The target is a cystatin domain-containing protein from Emiliania huxleyi: MPGGLRSLDPADARLAEVVAEVYQTQALERATQASGRNGMLTSRPTVVEAASQVVAGTNYFVKLRLASGEYAHARIYDHFGSVTLTAVQVAKSEADPLKYF

The starting binder is an antibody Fv: VH: DVQLQESGPSLVKPSQTLSLTCSVTGDSVKSKVISWIRKFPGNRLEYMGYVYNEENTYYNPSLKSRISITRDTSKNQYYLDLNSVTTEDTATYYCANGALQYWGQGTLVTVSA VL: DIVLTQSPATLSVTPGNSVSLSCRASQSGYSPTHWYQQKSHESPRLLIKATPLLASGIPSRFSGSGSGTDFTLSINSVETEDFGMYFCQQRYGHNFTFGGGTKLEIK

In silico complex, binder last:
Amino acid sequence: MPGGLRSLDPADARLAEVVAEVYQTQALERATQASGRNGMLTSRPTVVEAASQVVAGTNYFVKLRLASGEYAHARIYDHFGSVTLTAVQVAKSEADPLKYF
Amino acid sequence: DVQLQESGPSLVKPSQTLSLTCSVTGDSVKSKVISWIRKFPGNRLEYMGYVYNEENTYYNPSLKSRISITRDTSKNQYYLDLNSVTTEDTATYYCANGALQYWGQGTLVTVSA
Amino acid sequence: DIVLTQSPATLSVTPGNSVSLSCRASQSGYSPTHWYQQKSHESPRLLIKATPLLASGIPSRFSGSGSGTDFTLSINSVETEDFGMYFCQQRYGHNFTFGGGTKLEIK
């Protein structure tokens, strides 16, 4: 894992909260729409794979299966309870490896 | 729930160091990071910085040469030191948790000759 | 550096009417917008945890909306207890930036 990136259990409780927030605020939906992928989030996405990086707070890197069946990779920064979706890569496949980005 | 309480002097002379204490009780998970924020006359809010541990401390660049935020975990107290104050540092000072959800009541500090 | 510009600076309203407060960010991003209420002699109170999510215990007459650079706090049927200052806030990296505030006062 480059740059201190560590594999993380997809069922991690804090990760579940972080992903729920970016879904409930529609940040994830807007990010996928901005990349030309509409209608991907009619329901909550599923975390398929995850990694974390300890910084000041935590960067989460997640492989999500979206409601559409498409995959996306997301980077989410958890600043001690203040959550920001910082990047999204759309149109991924299940086989695309989760990497730092 | 987290409860926060600021304490310290209400009057400080120019060029001195302003020193404040934040005493924290309640949920230890939500209080691991303590932030300081100030509100100037005229209602402008300024984020000053936070402390988590010695490797995870942040200071607003506008204050970085003058500010120190530290902690004593055994007392559950967090400290703000602002050096070389001027009258422009007159403000109400607040401590808050890392997500800025829980705030202390605030303490007014006046810098005056 | 992110600047949050709130308008109007002062908003006069008769209780029972509805109002909207504006917050504009100088650039867009993935940073959520938060809203705080501050009454005289009180500390800030979180209203909108991350637009559009209400903070715990906040009445449903408050709502947040917007995305990109333009954000709105709406108060449906203003009550006398709602008068005071309102601030929007965003975080970029480790720094938190607040808007200049809108004073909500009785007409």
């Amino acid at each position: 894992m480059p740059g201190g990136l560590r594999s993380l259990d997809p069922a991690d409780a804090r990760l579940a909260e972080v992903v729920a927030e970016v879904y409930q605020t529609q940040a994830l939906e807007r990010a996928t729409q901005a990349s030309g992928r509409n209608g991907m989030l009619t329901s909550r996405p599923t975390v398929v794979e995850a990694a974390s990086q300890v910084v000041a707070g935590t960067n989460y890197f997640v492989k999500l299966r979206l409601a559409s069946g498409e995959y996306a990779h997301a980077r989410i920064y958890d600043h001690f309870g203040s959550v920001t979706l910082t990047a999204v890569q759309v149109a991924k496949s299940e086989a695309d490896p989760l990497k730092y980005f | 729930d987290v409860q926060l309480q600021e304490s310290g002097p209400s009057l400080v002379k120019p060029s001195q160091t302003l020193s404040l204490t934040c005493s924290v009780t309640g949920d230890s998970v939500k209080s691991k990071v303590i932030s300081w924020i100030r509100k100037f006359p005229g209602n402008r809010l300024e984020y000053m910085g936070y402390v988590y541990n010695e490797e995870n401390t942040y200071y607003n660049p506008s204050l970085k040469s003058r500010i120190s935020i530290t902690r004593d975990t055994s007392k559950n107290q967090y400290y703000l030191d602002l050096n070389s104050v001027t009258t422009e540092d007159t403000a109400t000072y607040y401590c808050a948790n890392g997500a800025l959800q829980y705030w202390g009541q605030g303490t007014l500090v006046t810098v005056s000759a | 550096d992110i600047v949050l510009t709130q308008s109007p600076a002062t908003l006069s309203v008769t209780p029972g009417n509805s109002v909207s407060l504006s917050c504009r960010a100088s650039q867009s991003g993935y940073s959520p917008t938060h809203w705080y209420q501050q009454k005289s002699h009180e500390s800030p109170r979180l209203l909108i945890k991350a637009t559009p999510l209400l903070a715990s215990g906040i009445p449903s007459r408050f709502s947040g909306s917007g995305s990109g650079t333009d954000f709105t706090l709406s108060i449906n049927s203003v009550e006398t207890e709602d008068f005071g200052m309102y601030f929007c806030q965003q975080r970029y990296g480790h720094n938190f930036t607040f808007g200049g505030g809108t004073k909500l006062e009785i007409k």

The site centres on the target's strand and loop residues Y77 to T84, flanked by helical E21, Q24, T25 and R30 and by V54 to A56. Initially, the heavy chain gathers around target F80 and G81, while light-chain CDR-L3 meets H79 and its neighbours and CDR-L2 rests against the helix. Numbering is sequential along each chain. All structures and outcomes here are computed, and none has been checked by experiment.

## Trial 1

Is the light-chain R91->Q version predicted to bind better than the running best, the starting design? No, far worse. In CDR-L3, R91 lies against target Y77, H79 and S82, hydrogen-bonding to S82, including its backbone, and to T84. With glutamine, no reliable pose emerges. This shorter, neutral side chain probably cannot reproduce the network made by arginine's guanidinium group.

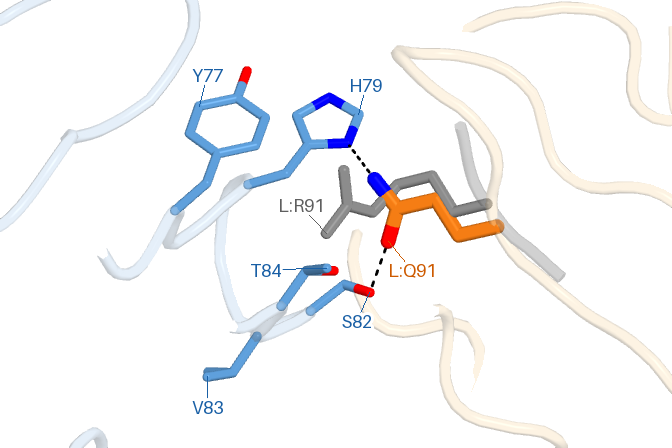
Light-chain R91->Q near target Y77, H79, S82 and T84, with the old side chain gray, the new one orange and target residues blue. Each close-up shows one of several predicted models, with close polar atoms joined by dashes; the text counts only contacts that most of the models share.

## Trial 2

Does light-chain R91->Q with G93->E retain, exceed or fall short of the running best's predicted binding? It falls far short. G93, also in CDR-L3, only grazes target Y77 and H79, and the variant cannot be placed with confidence. Losing R91 was enough to do that before, so we learn little about the glutamate.

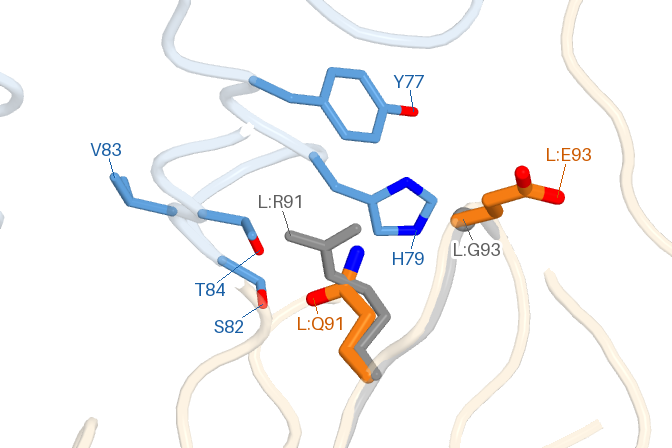
Light-chain R91->Q and G93->E, overlaid on the earlier pose near target Y77, H79, S82 and T84.

## Trial 3

Does heavy-chain A99->E with light-chain A50->Y leave predicted binding intact? No, it impairs it severely. A99 in CDR-H3 sits against target G81, and A50 in CDR-L2 brushes E21 and T25. No dependable complex results once both are enlarged. Crowding is plausible at either spot, as is the cost of burying a charge, but the mutations cannot be judged separately.

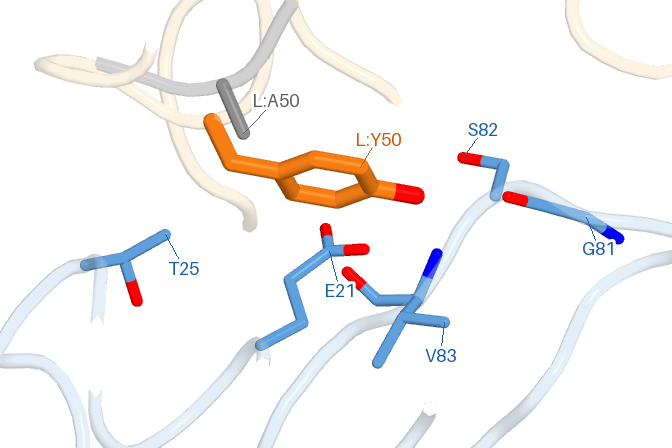
Light-chain A50->Y, overlaid on the earlier pose near target E21, T25 and S82.

## Trial 4

Would one expect light-chain R91->K with F96->Y to bind less well than the running best? Yes, much weaker binding is expected, and the pose is uncertain. F96 in CDR-L3 originally leans on target H79. Lysine keeps R91's charge but lacks the flat, branched tip that bridges target S82 and T84. Charge alone may therefore be insufficient, although the added tyrosine hydroxyl complicates that reading.

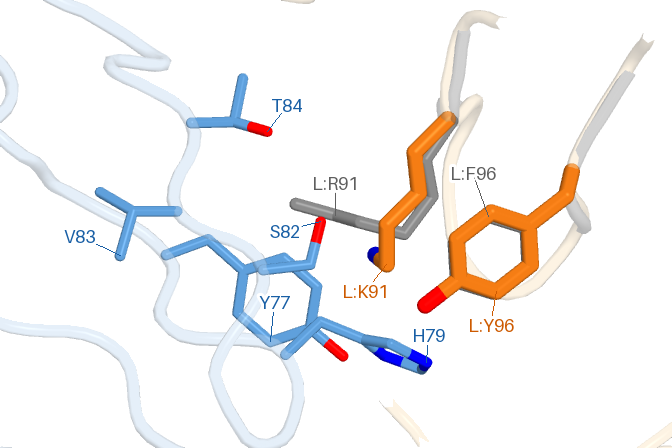
Light-chain R91->K and F96->Y, overlaid on the earlier pose near target Y77, H79, S82 and T84.

## Trial 5

What is the predicted binding consequence of heavy-chain K32->N? Improvement. Neither residue at this CDR-H1 position keeps steady contact with the target, so contacts do not explain the gain. Removing a positive charge or adjusting the loop might help indirectly. K32->N enters the running best.

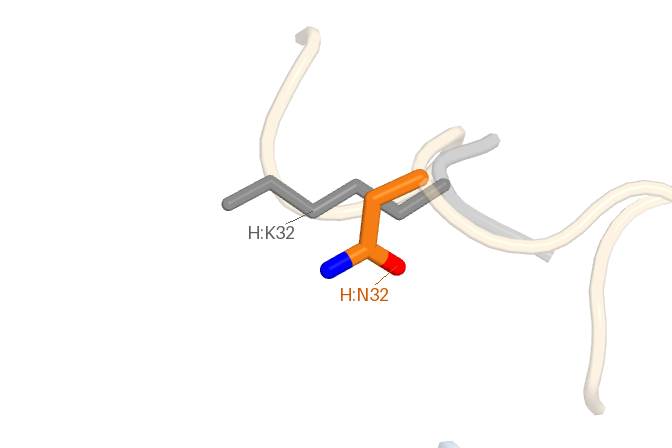
Heavy-chain K32->N, with no target residue close enough to draw.

## Trial 6

Is the light-chain R91->H version a better predicted binder than the running best? No, a far poorer one, with no trustworthy pose. Histidine can form hydrogen bonds, but it is short and mostly uncharged. It probably cannot lie along target Y77 and H79 while also reaching S82 and T84.

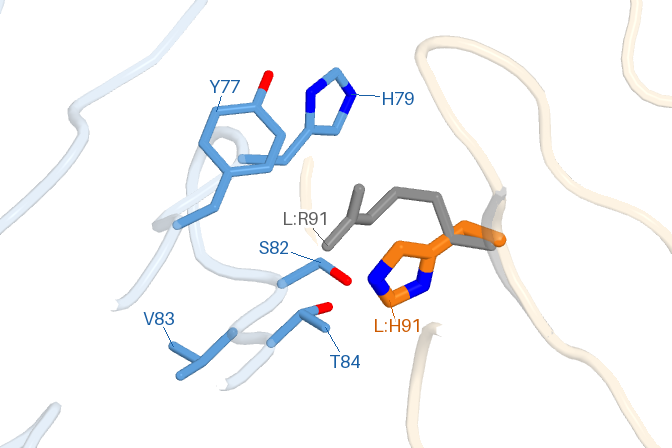
Light-chain R91->H, overlaid on the earlier pose near target Y77, H79, S82 and T84.

## Trial 7

Does light-chain Y30->G with T51->N retain, exceed or fall short of the running best's predicted binding? It roughly retains it. Y30 in CDR-L1, initially against target A31, now only skims T84, and glycine has no lasting contact. In CDR-L2, threonine and asparagine both just brush target T25. These peripheral side chains appear to contribute little, and neither mutation is kept.

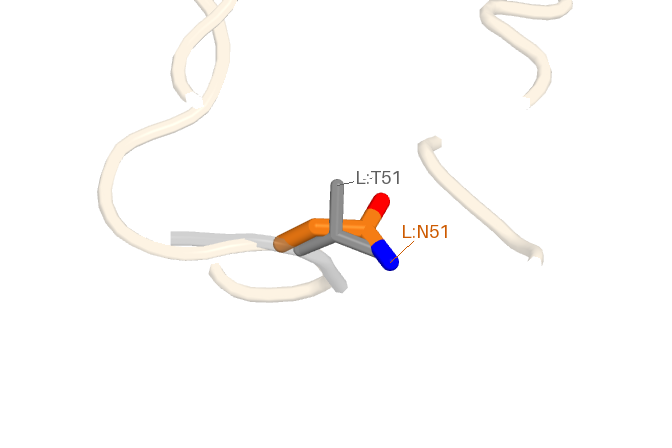
Light-chain T51->N, with no target residue close enough to draw.

## Trial 8

Does heavy-chain Y50->G with light-chain F96->Y leave predicted binding intact? Yes, essentially unchanged. Glycine gives up the packing of Y50, in CDR-H2, against target H79 and F80, and light-chain H94 also loses H79. In exchange, light-chain Y96 and heavy-chain Y52 both pack against and hydrogen-bond to H79, and Y52 reaches target A56.

Gains seem to offset losses, and the running best stays. Since Y96 is tolerated here, lysine becomes the likelier cause of the drop in trial 4.

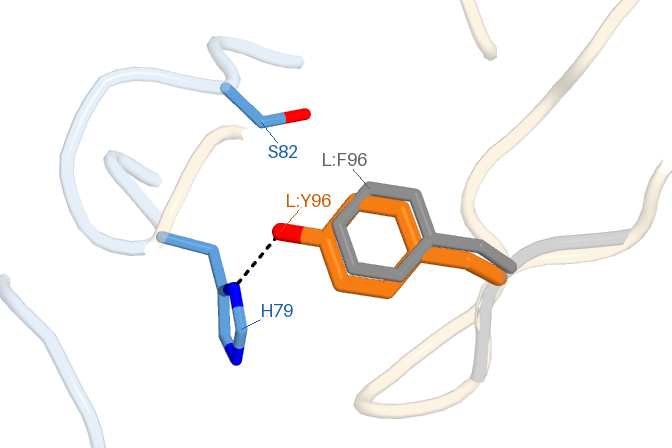
Light-chain F96->Y near target H79 and S82.

## Trial 9

Would one expect heavy-chain A99->L to bind less well than the running best? Yes, much less well, and no convincing pose is found. A99 meets target G81, which has no side chain, so the binder approaches the loop's backbone closely. There seems to be room for a methyl group but not for leucine, which would also account for the result with glutamate in trial 3.

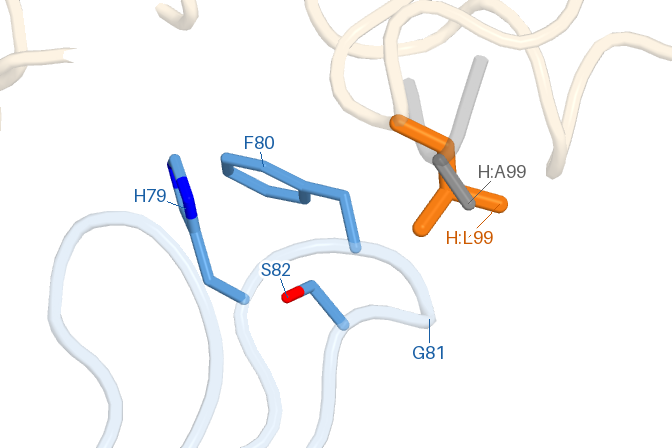
Heavy-chain A99->L near target H79, F80, G81 and S82.

## Trial 10

What does heavy-chain V33->A with light-chain H34->N do to predicted binding? Improves it. In CDR-H1, alanine still contacts target F80 as valine did. In CDR-L1, asparagine loses histidine's faint touch on S82. Elsewhere, heavy-chain N56 now meets target A56, and heavy-chain A99 gains S82. The smaller side chains may let the target settle closer, though neither can be credited alone. Both are carried forward.

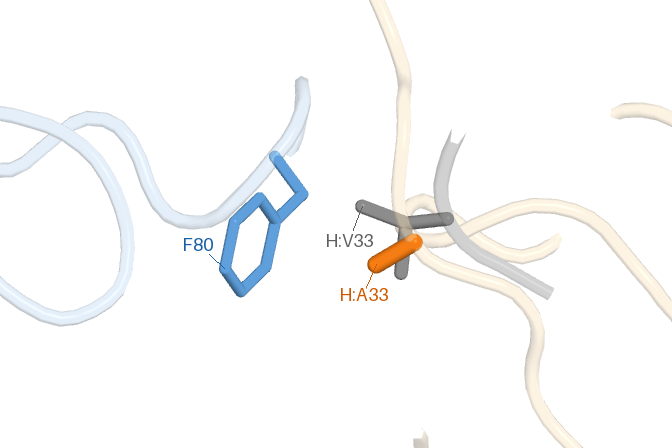
Heavy-chain V33->A beside target F80.

## Trial 11

Is the light-chain G93->E version predicted to bind better than the running best? Yes, it is the better predicted binder. Glycine grazes target H79, and glutamate grazes both H79 and Y77, too small a difference to explain the result. Replacing glycine might steady CDR-L3. The mutation is kept, and its benefit here supports blaming R91->Q in trial 2.

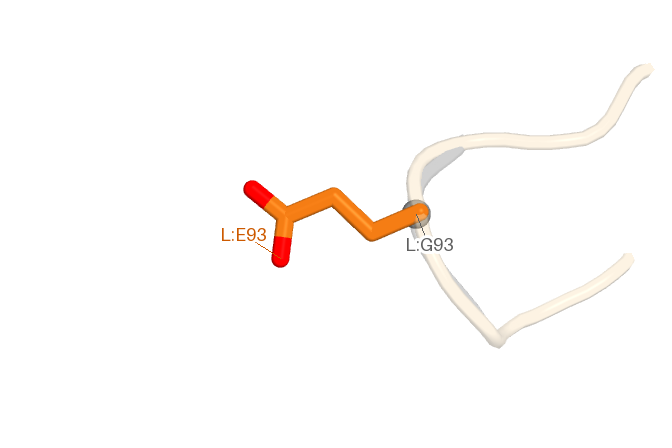
Light-chain G93->E, with no target residue close enough to draw.

## Trial 12

Does light-chain Y30->I with P32->V retain, exceed or fall short of the running best's predicted binding? It falls well short, by a wide margin, and its placement is unreliable. Y30 has no stable contact at this stage, and P32 only lightly touches target V83 and T84, so lost contacts explain little. Proline may hold CDR-L1 in shape, or two beta-branched residues may fit the loop badly.

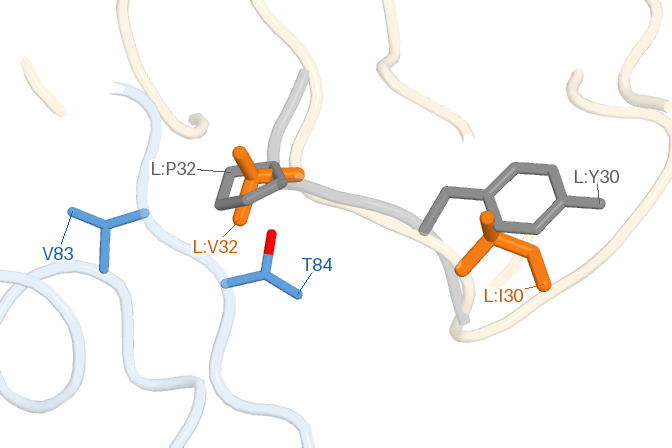
Light-chain Y30->I and P32->V, overlaid on the earlier pose near target V83 and T84.

## Trial 13

Does heavy-chain Y52->D leave predicted binding intact? No, it impairs it. Both residues at this CDR-H2 position contact target F80, but tyrosine offers a broad aromatic face, whereas aspartate is small and charged. The phenyl ring probably gets less cover, from a group that prefers water. Y52 stays.

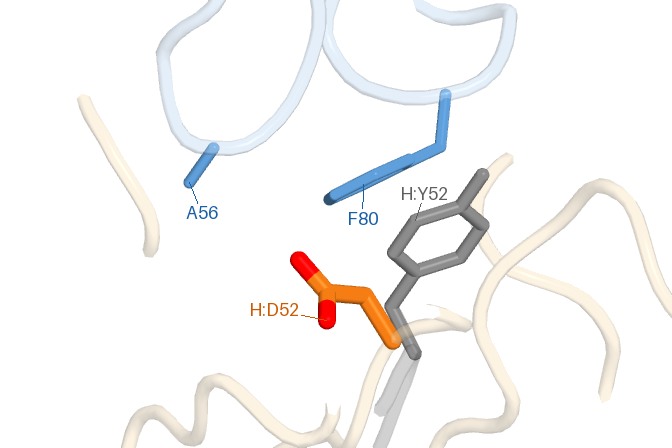
Heavy-chain Y52->D near target A56 and F80.

## Trial 14

Would one expect light-chain S31->A with R91->Y to bind less well than the running best? Yes, far weaker binding is expected, without a credible pose. S31 in CDR-L1 has only marginal contact with target T84, whereas R91 hydrogen-bonds to both S82 and T84. A rigid phenol is unlikely to reproduce those bonds. Given the earlier substitutions, R91->Y is the main suspect, although it is not tested alone.

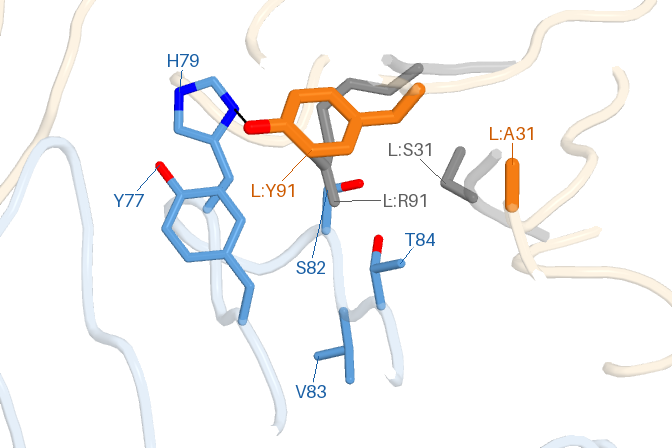
Light-chain S31->A and R91->Y near target Y77, H79, S82 and T84.

## Trial 15

What is the predicted binding consequence of heavy-chain N56->Y with light-chain Y30->L? Improvement. In CDR-H2, N56 contacts target A56, and tyrosine extends this to V55. Light-chain position 30 has no persistent contact before or after. An aromatic ring covering these nonpolar loop residues is the more evident explanation, though an indirect effect of leucine is possible. Both mutations join the running best.

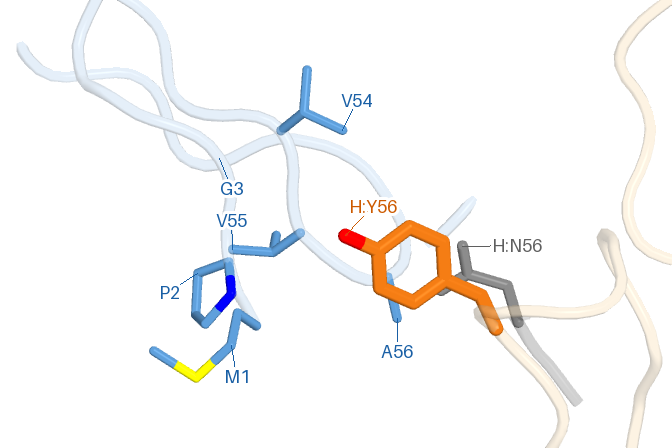
Heavy-chain N56->Y near target V54, V55 and A56.

## Trial 16

Is the heavy-chain K30->T version a better predicted binder than the running best? No, they are about on par. Neither side chain at this CDR-H1 position engages the target consistently. Evidently, removing a lysine from this loop does not always help as it did at position 32, and K30 stays.

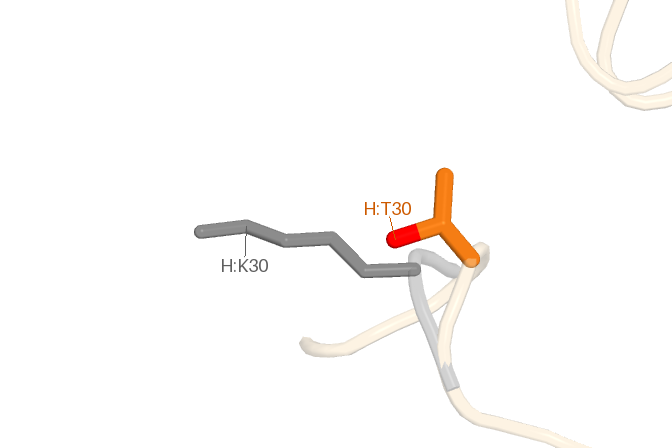
Heavy-chain K30->T, with no target residue close enough to draw.

## Trial 17

Does heavy-chain Y56->W with light-chain F96->L retain, exceed or fall short of the running best's predicted binding? It falls short. Tryptophan covers target V55 and A56 as tyrosine did. Leucine, however, loses F96's contact with target H79, and heavy-chain A99 lets go of S82. Losing the ring beside H79 seems the likelier cause, but tryptophan's bulk could contribute. Neither mutation is kept.

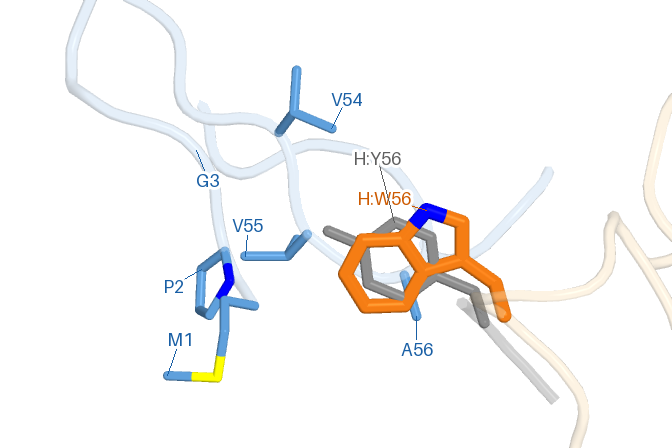
Heavy-chain Y56->W near target V54, V55 and A56.

## Trial 18

Does heavy-chain G98->F with light-chain A50->Y leave predicted binding intact? No, it weakens it greatly, leaving no well-defined complex. G98 in CDR-H3 skims target H79 and F80, while A50 skims E21 and T25. Either new ring could crowd the interface. A50->Y also accompanied a large drop in trial 3, but each time alongside an enlarged CDR-H3 residue, so its own effect is unresolved.

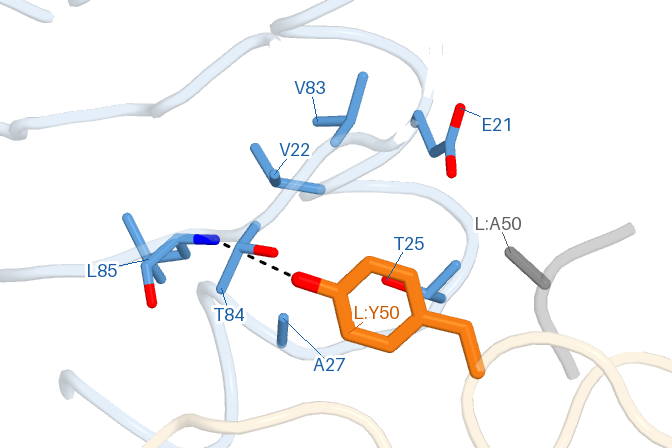
Light-chain A50->Y near target E21, T25, V83 and T84.

## The best design and what the target favors

The overall best comes from trial 15: VH: DVQLQESGPSLVKPSQTLSLTCSVTGDSVKSNAISWIRKFPGNRLEYMGYVYNEEYTYYNPSLKSRISITRDTSKNQYYLDLNSVTTEDTATYYCANGALQYWGQGTLVTVSA VL: DIVLTQSPATLSVTPGNSVSLSCRASQSGLSPTNWYQQKSHESPRLLIKATPLLASGIPSRFSGSGSGTDFTLSINSVETEDFGMYFCQQRYEHNFTFGGGTKLEIK

It carries heavy-chain K32->N, V33->A and N56->Y and light-chain Y30->L, H34->N and G93->E. It is predicted to bind far better than the start, with a confidently modelled interface.

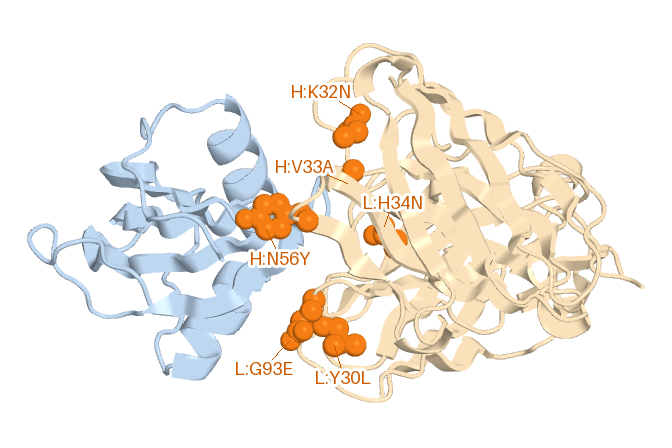
The whole final complex, with the target pale blue, the binder pale orange and side chains that differ from the start as orange spheres.

Above all, the predictions favor arginine at light-chain 91, lying along target Y77 and H79 and hydrogen-bonding to S82 and T84. Every variant replacing it fares far worse. They also favor a small residue at heavy-chain 99, where the final alanine fits against target G81 and S82 and forms a backbone-to-backbone hydrogen bond with F80.

Around this core, the predictions favor aromatic cover: heavy-chain Y52 on target F80, heavy-chain Y56 on V55 and A56, and light-chain F96 on H79. Heavy-chain Y50 and A33 and light-chain H94 complete the packing around H79 and F80, though Y50 can go when other contacts compensate. Light-chain P52 and L53 supply nonpolar contact near target Q24 and T25, and light-chain S67 meets R30, but these three are untested. Heavy-chain N32 and light-chain E93 are favored for reasons the contacts do not reveal.

The predictions argue against replacing light-chain R91, enlarging heavy-chain A99 or putting aspartate at heavy-chain 52. On the weaker evidence of paired mutations, they also discourage bulk at heavy-chain 98 or light-chain 50, and giving up light-chain P32 or the ring at light-chain 96.